Student: The target is a Skp1-related protein from Spirurina: MSETEVTQSDKRSINLLTIDGVKIRVDMDVISQSKTIRNMLTDLLIDQVDDSQPAFDLPIQLPASTMKKVLEWCEHQVHLEPNMIDSEEQKSWKNSFLNLPDCNQLFELVQAANYLDVGDLLSAGCKTIAALIKGKSVEELREFFHIENDFTPEEEARVREENAWCEM

The starting binder is a nanobody: QVKLQESGGGLVQPGGSLRLSCASSVPILEFNIMGWYRQAPGKQRELVAGITVRDKISYADSVKGRFTISRDDAKNTVFLQMNSLTTEDTAVYYCNARPFGGDPDDAYWGQGTQVTVSS

A model of the two together, with the target as the first chain:
Amino acid sequence: MSETEVTQSDKRSINLLTIDGVKIRVDMDVISQSKTIRNMLTDLLIDQVDDSQPAFDLPIQLPASTMKKVLEWCEHQVHLEPNMIDSEEQKSWKNSFLNLPDCNQLFELVQAANYLDVGDLLSAGCKTIAALIKGKSVEELREFFHIENDFTPEEEARVREENAWCEM
Amino acid sequence: QVKLQESGGGLVQPGGSLRLSCASSVPILEFNIMGWYRQAPGKQRELVAGITVRDKISYADSVKGRFTISRDDAKNTVFLQMNSLTTEDTAVYYCNARPFGGDPDDAYWGQGTQVTVSS
């Protein structure tokens, strides 16, 4: 069996136009994990466009590299089997996905998840940051947050909340 | 605010069929998994069937072959077709919708619909 029939049932997609000019085609169920994008499409009534029309280009204030990383998360989530959603395999995948080469990439991803309001990615990213800061001295925390001083107060608050939640 | 509304419950004879519906106030593609739970008097609530946004399905062993879960994204509705009903299927059936990344406590629940199987 060399080629199998494409069995995807989702016929609707949009294009995301990144700040560096890359068009990324994405299925609607994948990107509907972004509350920000859902709201944009609803406000523009684009979610009612039929399949016969060209995919809409939606400008996104993110570089393609960051957007693709967010989409990798969202794609994984839509393909999970029901029994895998709470599995140790899923936990391991999330840990591996967020084990990025440096903290700046992790912070960029968390900031993108916040901008796009991809709640599960944001929560997982904040838990990862909370684990990185656990046990650090006040001096070490100052250096950690000073280096990444583009965190909003909301993002910092979310990290502190996730840290407290994890200690339950 | 997400609201889930069940319908289709009622009284049916053993061997009969019912079709439950769960209508969502928001697009159901926003949920990672939707499904049905049931609770008989004096028993713990149990999962009956679940369906993901990409139509991946699971059933409790007790209902396999008799119940069919399905979804209609255009109608924002999930269905449970229940065939070959027995008195052991008597319970309140609850619709459940779980957002992406949420744990079970983050799920939305319907009010429940009574299914009674008796002669």

Where do they meet?

Tutor: On a mostly helical site, where the target's nonpolar Val78, Pro82 and Ile85 lie among acidic Asp27, Asp29, Glu81 and Asp86 and basic Lys35 and Arg38. Numbering is sequential along each chain, not by an antibody scheme. All structures and binding effects here are computed, not measured.

Student: What does Lys56→Thr in CDR2 do?

Tutor: Predicted affinity decreases sharply, so the starting design remains the incumbent, our best so far. Lys56 forms a salt bridge with target Glu81, which short, neutral threonine cannot replace. That may be why the variant has no reliable placement.

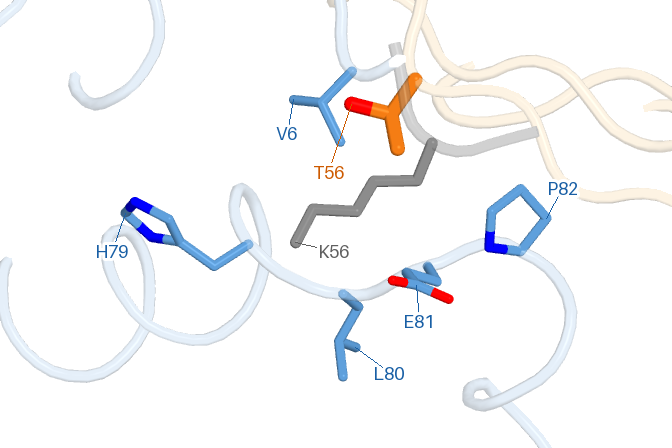
Lys56→Thr near target Glu81 and Pro82, with the old side chain gray, the new one orange and target residues blue. Each close-up shows one of several predicted models, with close polar atoms joined by dashes; some don't hold up in repeat predictions, and the text doesn't count them.

Student: And Glu30→Ser in CDR1?

Tutor: It comes out ahead in the prediction and becomes the incumbent. Serine gives up a salt bridge with target Arg38 but still rests against it, while binder Leu29 gains contact with target Met28 and Asp29. Perhaps the smaller residue lets the loop settle closer.

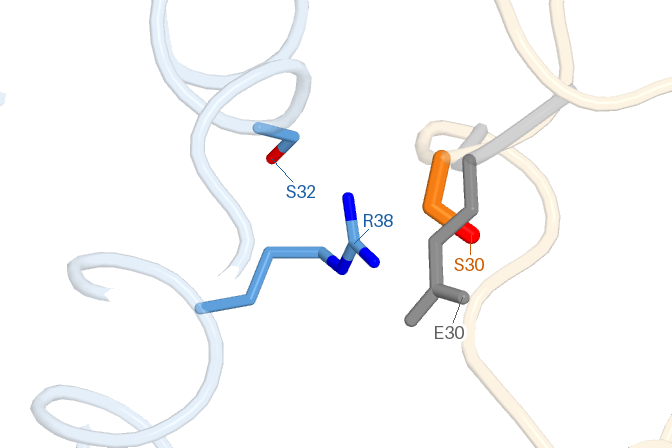
Glu30→Ser beside target Ser32 and Arg38.

Student: What about Ile33→Trp, Val53→Ala and Phe100→Ser, one in each CDR?

Tutor: They are expected to hurt badly. Ile33 touches target Pro82 and Ile85, Val53 meets target Asp29 and Val78, and Phe100 covers target Gln33, Gln77 and Val78. The variant cannot be placed dependably. Crowding or lost packing could be responsible.

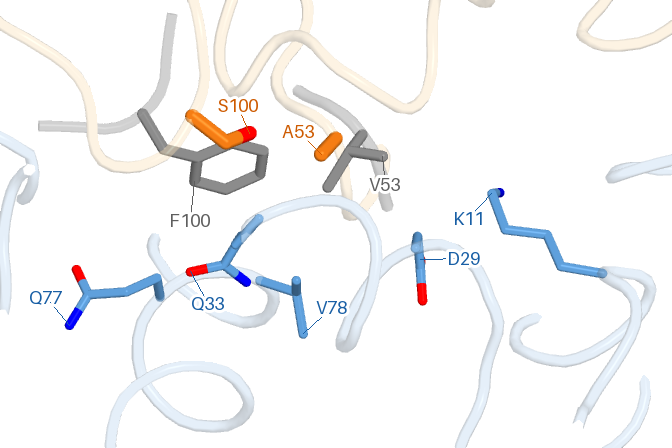
Phe100→Ser and Val53→Ala, overlaid on the earlier pose, near target Asp29, Gln33 and Val78.

Student: How does Ile33→Val fare?

Tutor: It falls far behind in the prediction. Valine keeps target Ile85 but loses Pro82, and binder Val53 loses a backbone hydrogen bond to target Lys11. Even one carbon of reach seems to matter on this nonpolar patch.

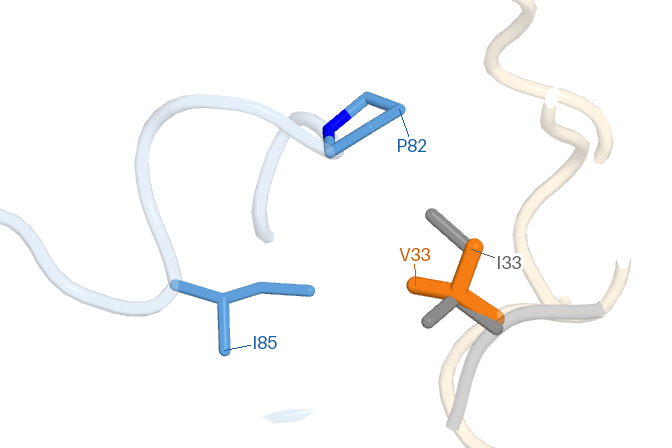
Ile33→Val beside target Pro82 and Ile85.

Student: Suppose Pro27→Phe and Leu29→Gly in CDR1 accompany Phe100→Ser?

Tutor: Predicted affinity decreases greatly, and no trustworthy pose emerges. Pro27 only grazes target Gln48, but Leu29 lies against target Met28 and Asp29, and Phe100 against target Gln33, Gln77 and Val78. Stripping two large nonpolar side chains plausibly costs that packing, though no change is isolated.

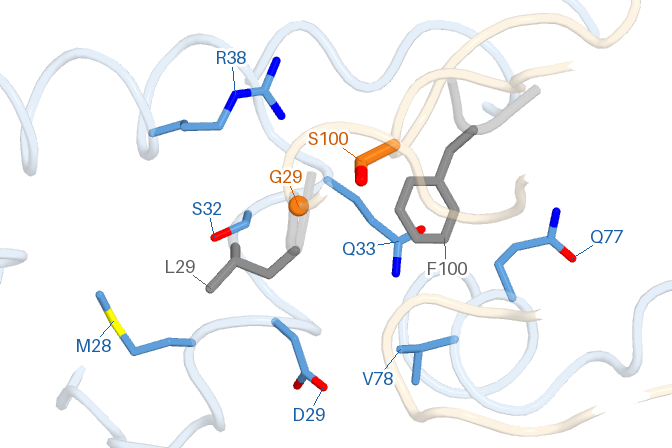
Phe100→Ser and Leu29→Gly near target Met28, Asp29, Gln33 and Gln77.

Student: What happens with Lys56→Ile?

Tutor: It is expected to hurt severely. In this incumbent, lysine lies along target Glu81 and Pro82; with isoleucine, the binder's position is uncertain. A branched, uncharged residue probably suits that acidic neighbor poorly.

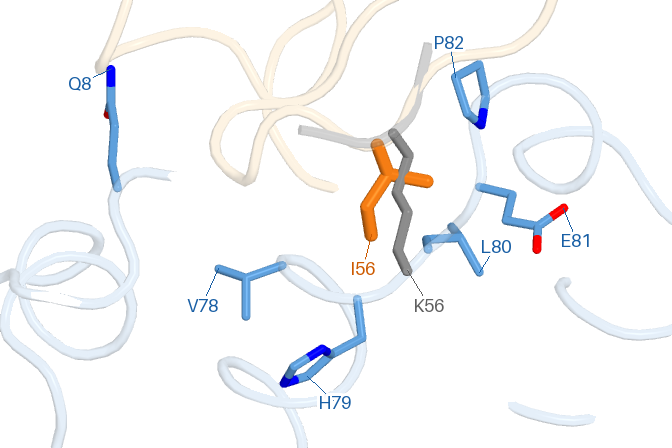
Lys56→Ile near target Glu81 and Pro82.

Student: And Asn32→Leu in CDR1?

Tutor: Predicted affinity increases, and the change is kept. Asparagine only brushes target Gln77 and Ile85, whereas leucine packs against Ile85, probably extending the hydrophobic contact made by binder Ile33.

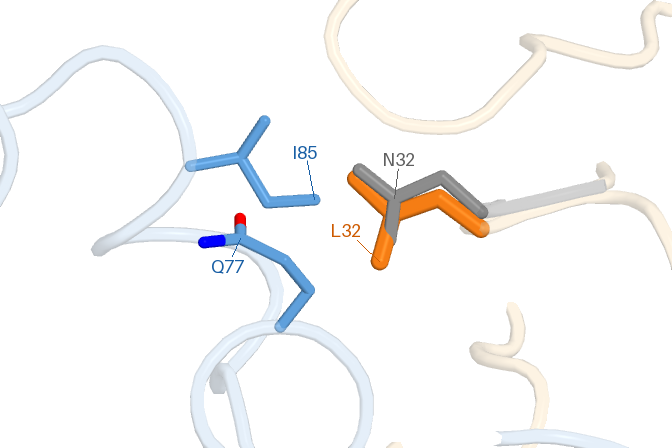
Asn32→Leu beside target Gln77 and Ile85.

Student: What does Asp103→Gly in CDR3 do?

Tutor: It comes out behind in the prediction. Neither residue touches the target consistently, so local contacts don't explain this. Elsewhere, binder Leu29 loses target Gln48 and binder framework Asp73 loses target Val49, perhaps indirect effects of a looser loop.

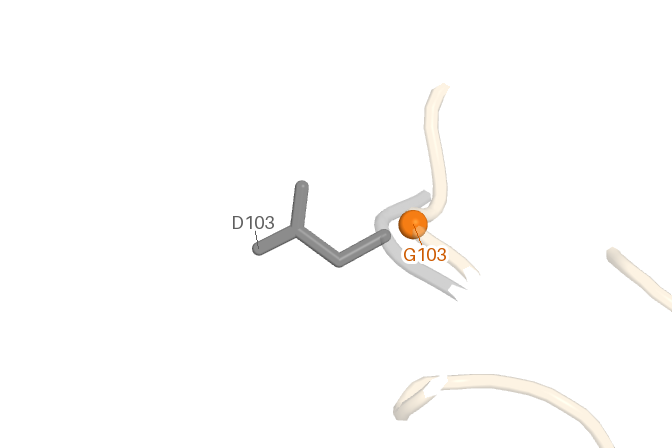
Asp103→Gly, with the old binder overlaid on the new pose and no target residue near enough to draw.

Student: How about a round with Pro27→Leu, Lys56→Phe and, in CDR3, Gly101→Tyr?

Tutor: Predicted affinity decreases steeply. Leu27 reaches target Asp47 and Tyr101 meets target Gly119, where their predecessors make only glancing contacts. Phe56 touches target His79 and Glu81, but the salt bridge is gone, as are the contacts with target Gln48 and Val49. The losses apparently outweigh the new packing.

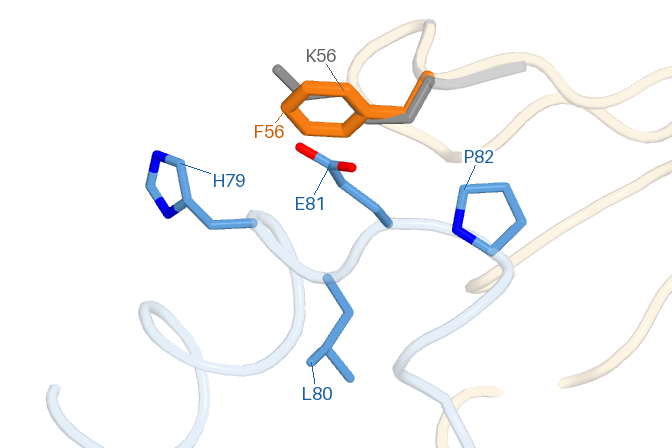
Lys56→Phe near target His79, Glu81 and Pro82.

Student: And Lys56→Ile again, now with Leu32 present?

Tutor: It lands far behind in the prediction. Isoleucine touches target His79 and Glu81 without lysine's salt bridge, the pose shifts, and binder Leu29 loses its packing. Nonpolar contact seems a poor substitute here.

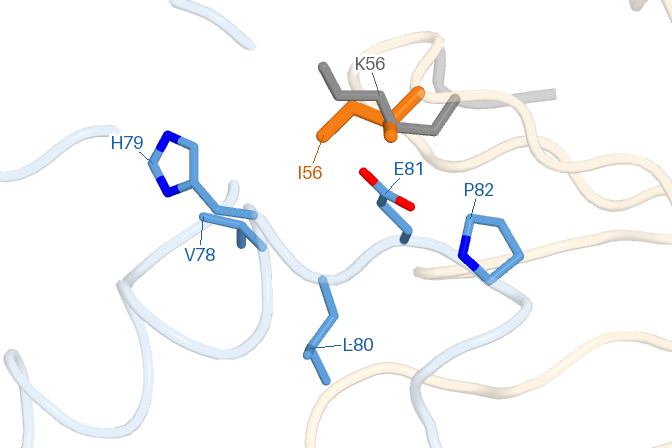
Lys56→Ile beside target His79 and Glu81.

Student: What of Leu29→Phe with Arg54→Tyr and Lys56→Arg in CDR2?

Tutor: Together they are expected to hurt greatly. Arg56 preserves the bridge to target Glu81, but Arg54's bridges to target Asp27 and Asp29 vanish. The binder shifts, with Tyr54 hydrogen-bonding to target Asp120 and Phe29 moving to target Lys35 and Arg38. Arginine at 56 cannot be judged separately.

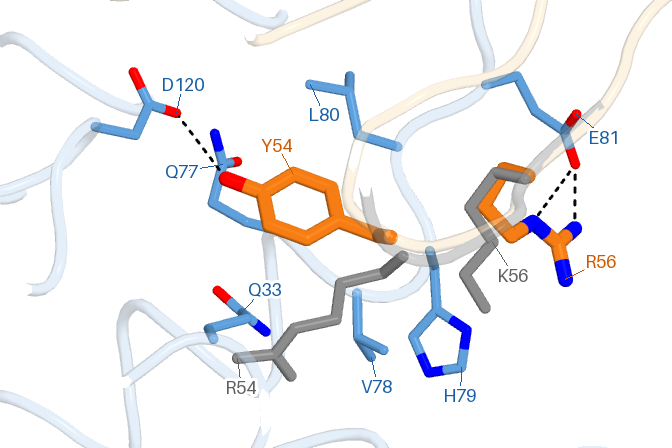
Arg54→Tyr and Lys56→Arg near target Glu81 and Asp120, with the old binder overlaid on the new pose.

Student: And Ser58→Thr in CDR2 with Phe100→Tyr and Gly101→Asp?

Tutor: This round comes out ahead in the prediction, and all three carry forward. Thr58 retains target Pro82, while Tyr100 keeps target Gln33 and Gln77 but loses Val78. Where glycine merely skims target Asp120, Asp101 rests on target Gly119 and Asp120 and forms a salt bridge with Lys35. That charge pair is a plausible contributor, but the credit belongs to the combination.

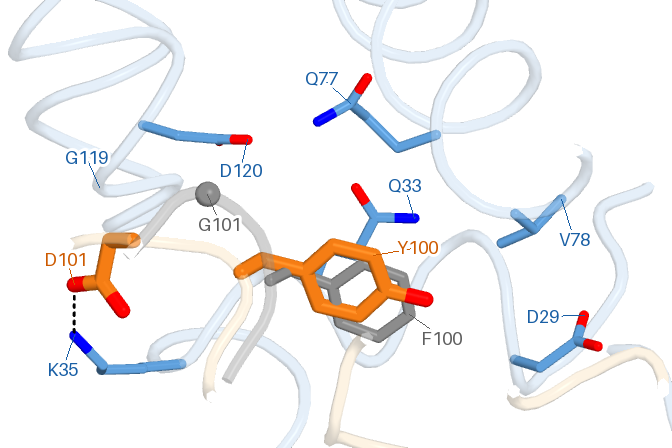
Phe100→Tyr and Gly101→Asp near target Gln33, Lys35, Gln77 and Asp120.

Student: What does Ile33→Leu do?

Tutor: Predicted affinity is about unchanged, so the incumbent keeps isoleucine. Both residues span target Pro82 and Ile85, suggesting that reach matters more than branching.

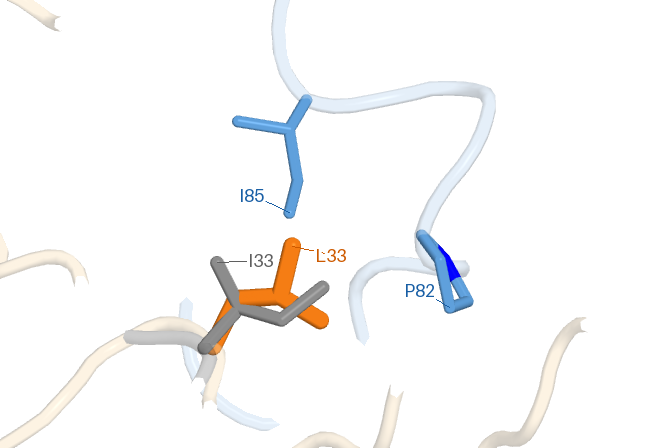
Ile33→Leu beside target Pro82 and Ile85.

Student: How does Arg54→Ser fare?

Tutor: There is a large decrease in predicted affinity. Serine still touches target Val78 and hydrogen-bonds to its backbone, but the bridges to target Asp27 and Asp29 disappear. That acidic pair appears to need a long, positive partner.

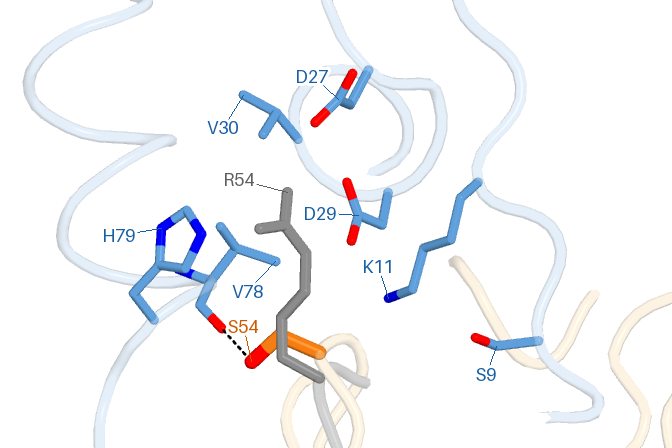
Arg54→Ser near target Asp27, Asp29 and Val78.

Student: What about Leu32→Ala, Val53→Ala and Tyr100→Phe?

Tutor: They come out far behind in the prediction. Ala32 scarcely reaches target Ile85, and Ala53 loses target Asp29 and Val78, though its backbone bonds to target Lys11. Phe100 keeps tyrosine's contacts, so the alanines are likelier, though unproven, causes.

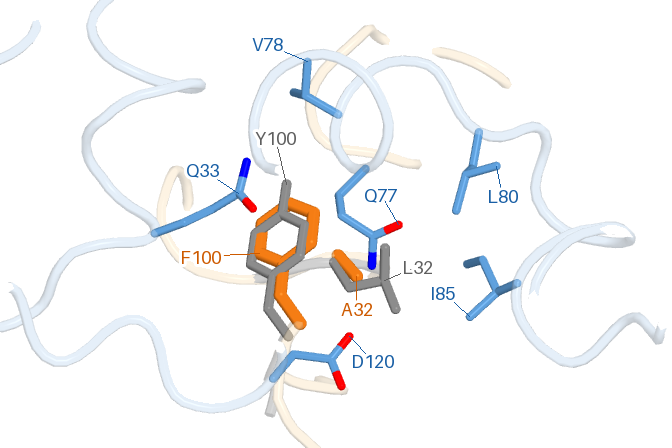
Tyr100→Phe and Leu32→Ala near target Gln33, Gln77 and Ile85.

Student: And Ser30→Arg, Leu32→Phe and Asp101→Ser?

Tutor: These are expected to hurt heavily. The binder adopts a different pose: residue 30 leaves target Arg38 for Gln111, residue 32 leaves target Ile85 for Ala130 and Ile133, and residue 101 loses its bridge to target Lys35. Charge repulsion, extra bulk and the missing bridge could each contribute.

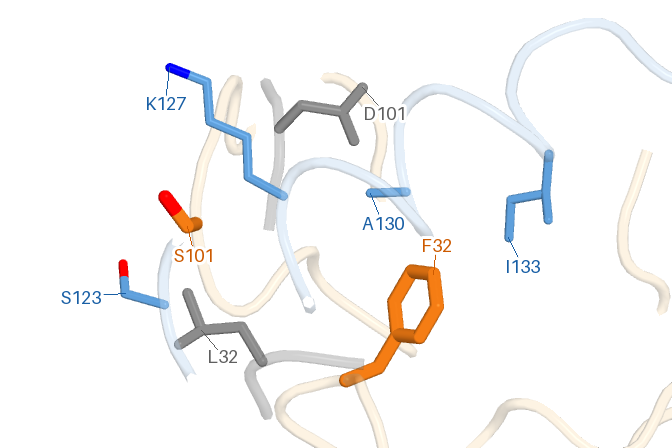
Asp101→Ser and Leu32→Phe near target Ser123, Lys127, Ala130 and Ile133, with the old binder overlaid on the new pose.

Student: Which design is best overall?

Tutor: The one carrying Glu30→Ser, Asn32→Leu, Ser58→Thr, Phe100→Tyr and Gly101→Asp, which has a confidently modelled interface and is far ahead of the start in the prediction: QVKLQESGGGLVQPGGSLRLSCASSVPILSFLIMGWYRQAPGKQRELVAGITVRDKITYADSVKGRFTISRDDAKNTVFLQMNSLTTEDTAVYYCNARPYDGDPDDAYWGQGTQVTVSS

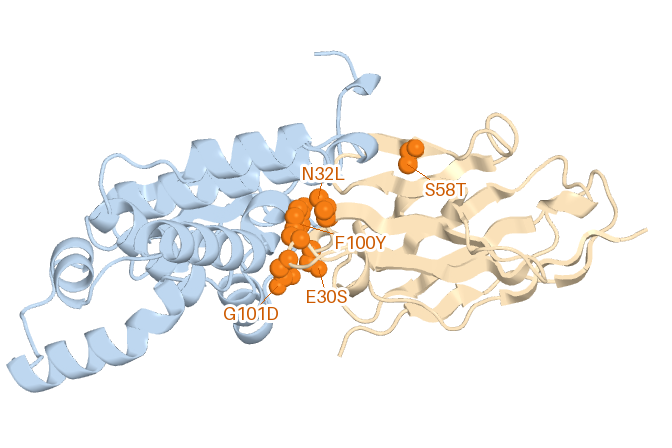
The final complex, with the target pale blue, the binder pale orange and side chains that differ from the start as orange spheres.

Student: So what does this target want from a binder?

Tutor: The predictions favor long, positive side chains in CDR2: Arg54 for target Asp27 and Asp29, and Lys56 for target Glu81. In CDR1 they favor small serine at 30, leucine at 32 against target Ile85, and isoleucine or leucine at 33 spanning target Pro82 and Ile85.

They favor Thr58, Tyr100 and Asp101 as a set, with the ring on target Gln33 and Gln77 and the acid facing target Lys35. Binder Leu29 and Val53 add packing, and Arg98 pairs with target Asp86, though none is tested alone.

They argue against removing the charge at binder position 54 or 56, shortening 33, putting glycine at 103, or trimming several packing residues at once.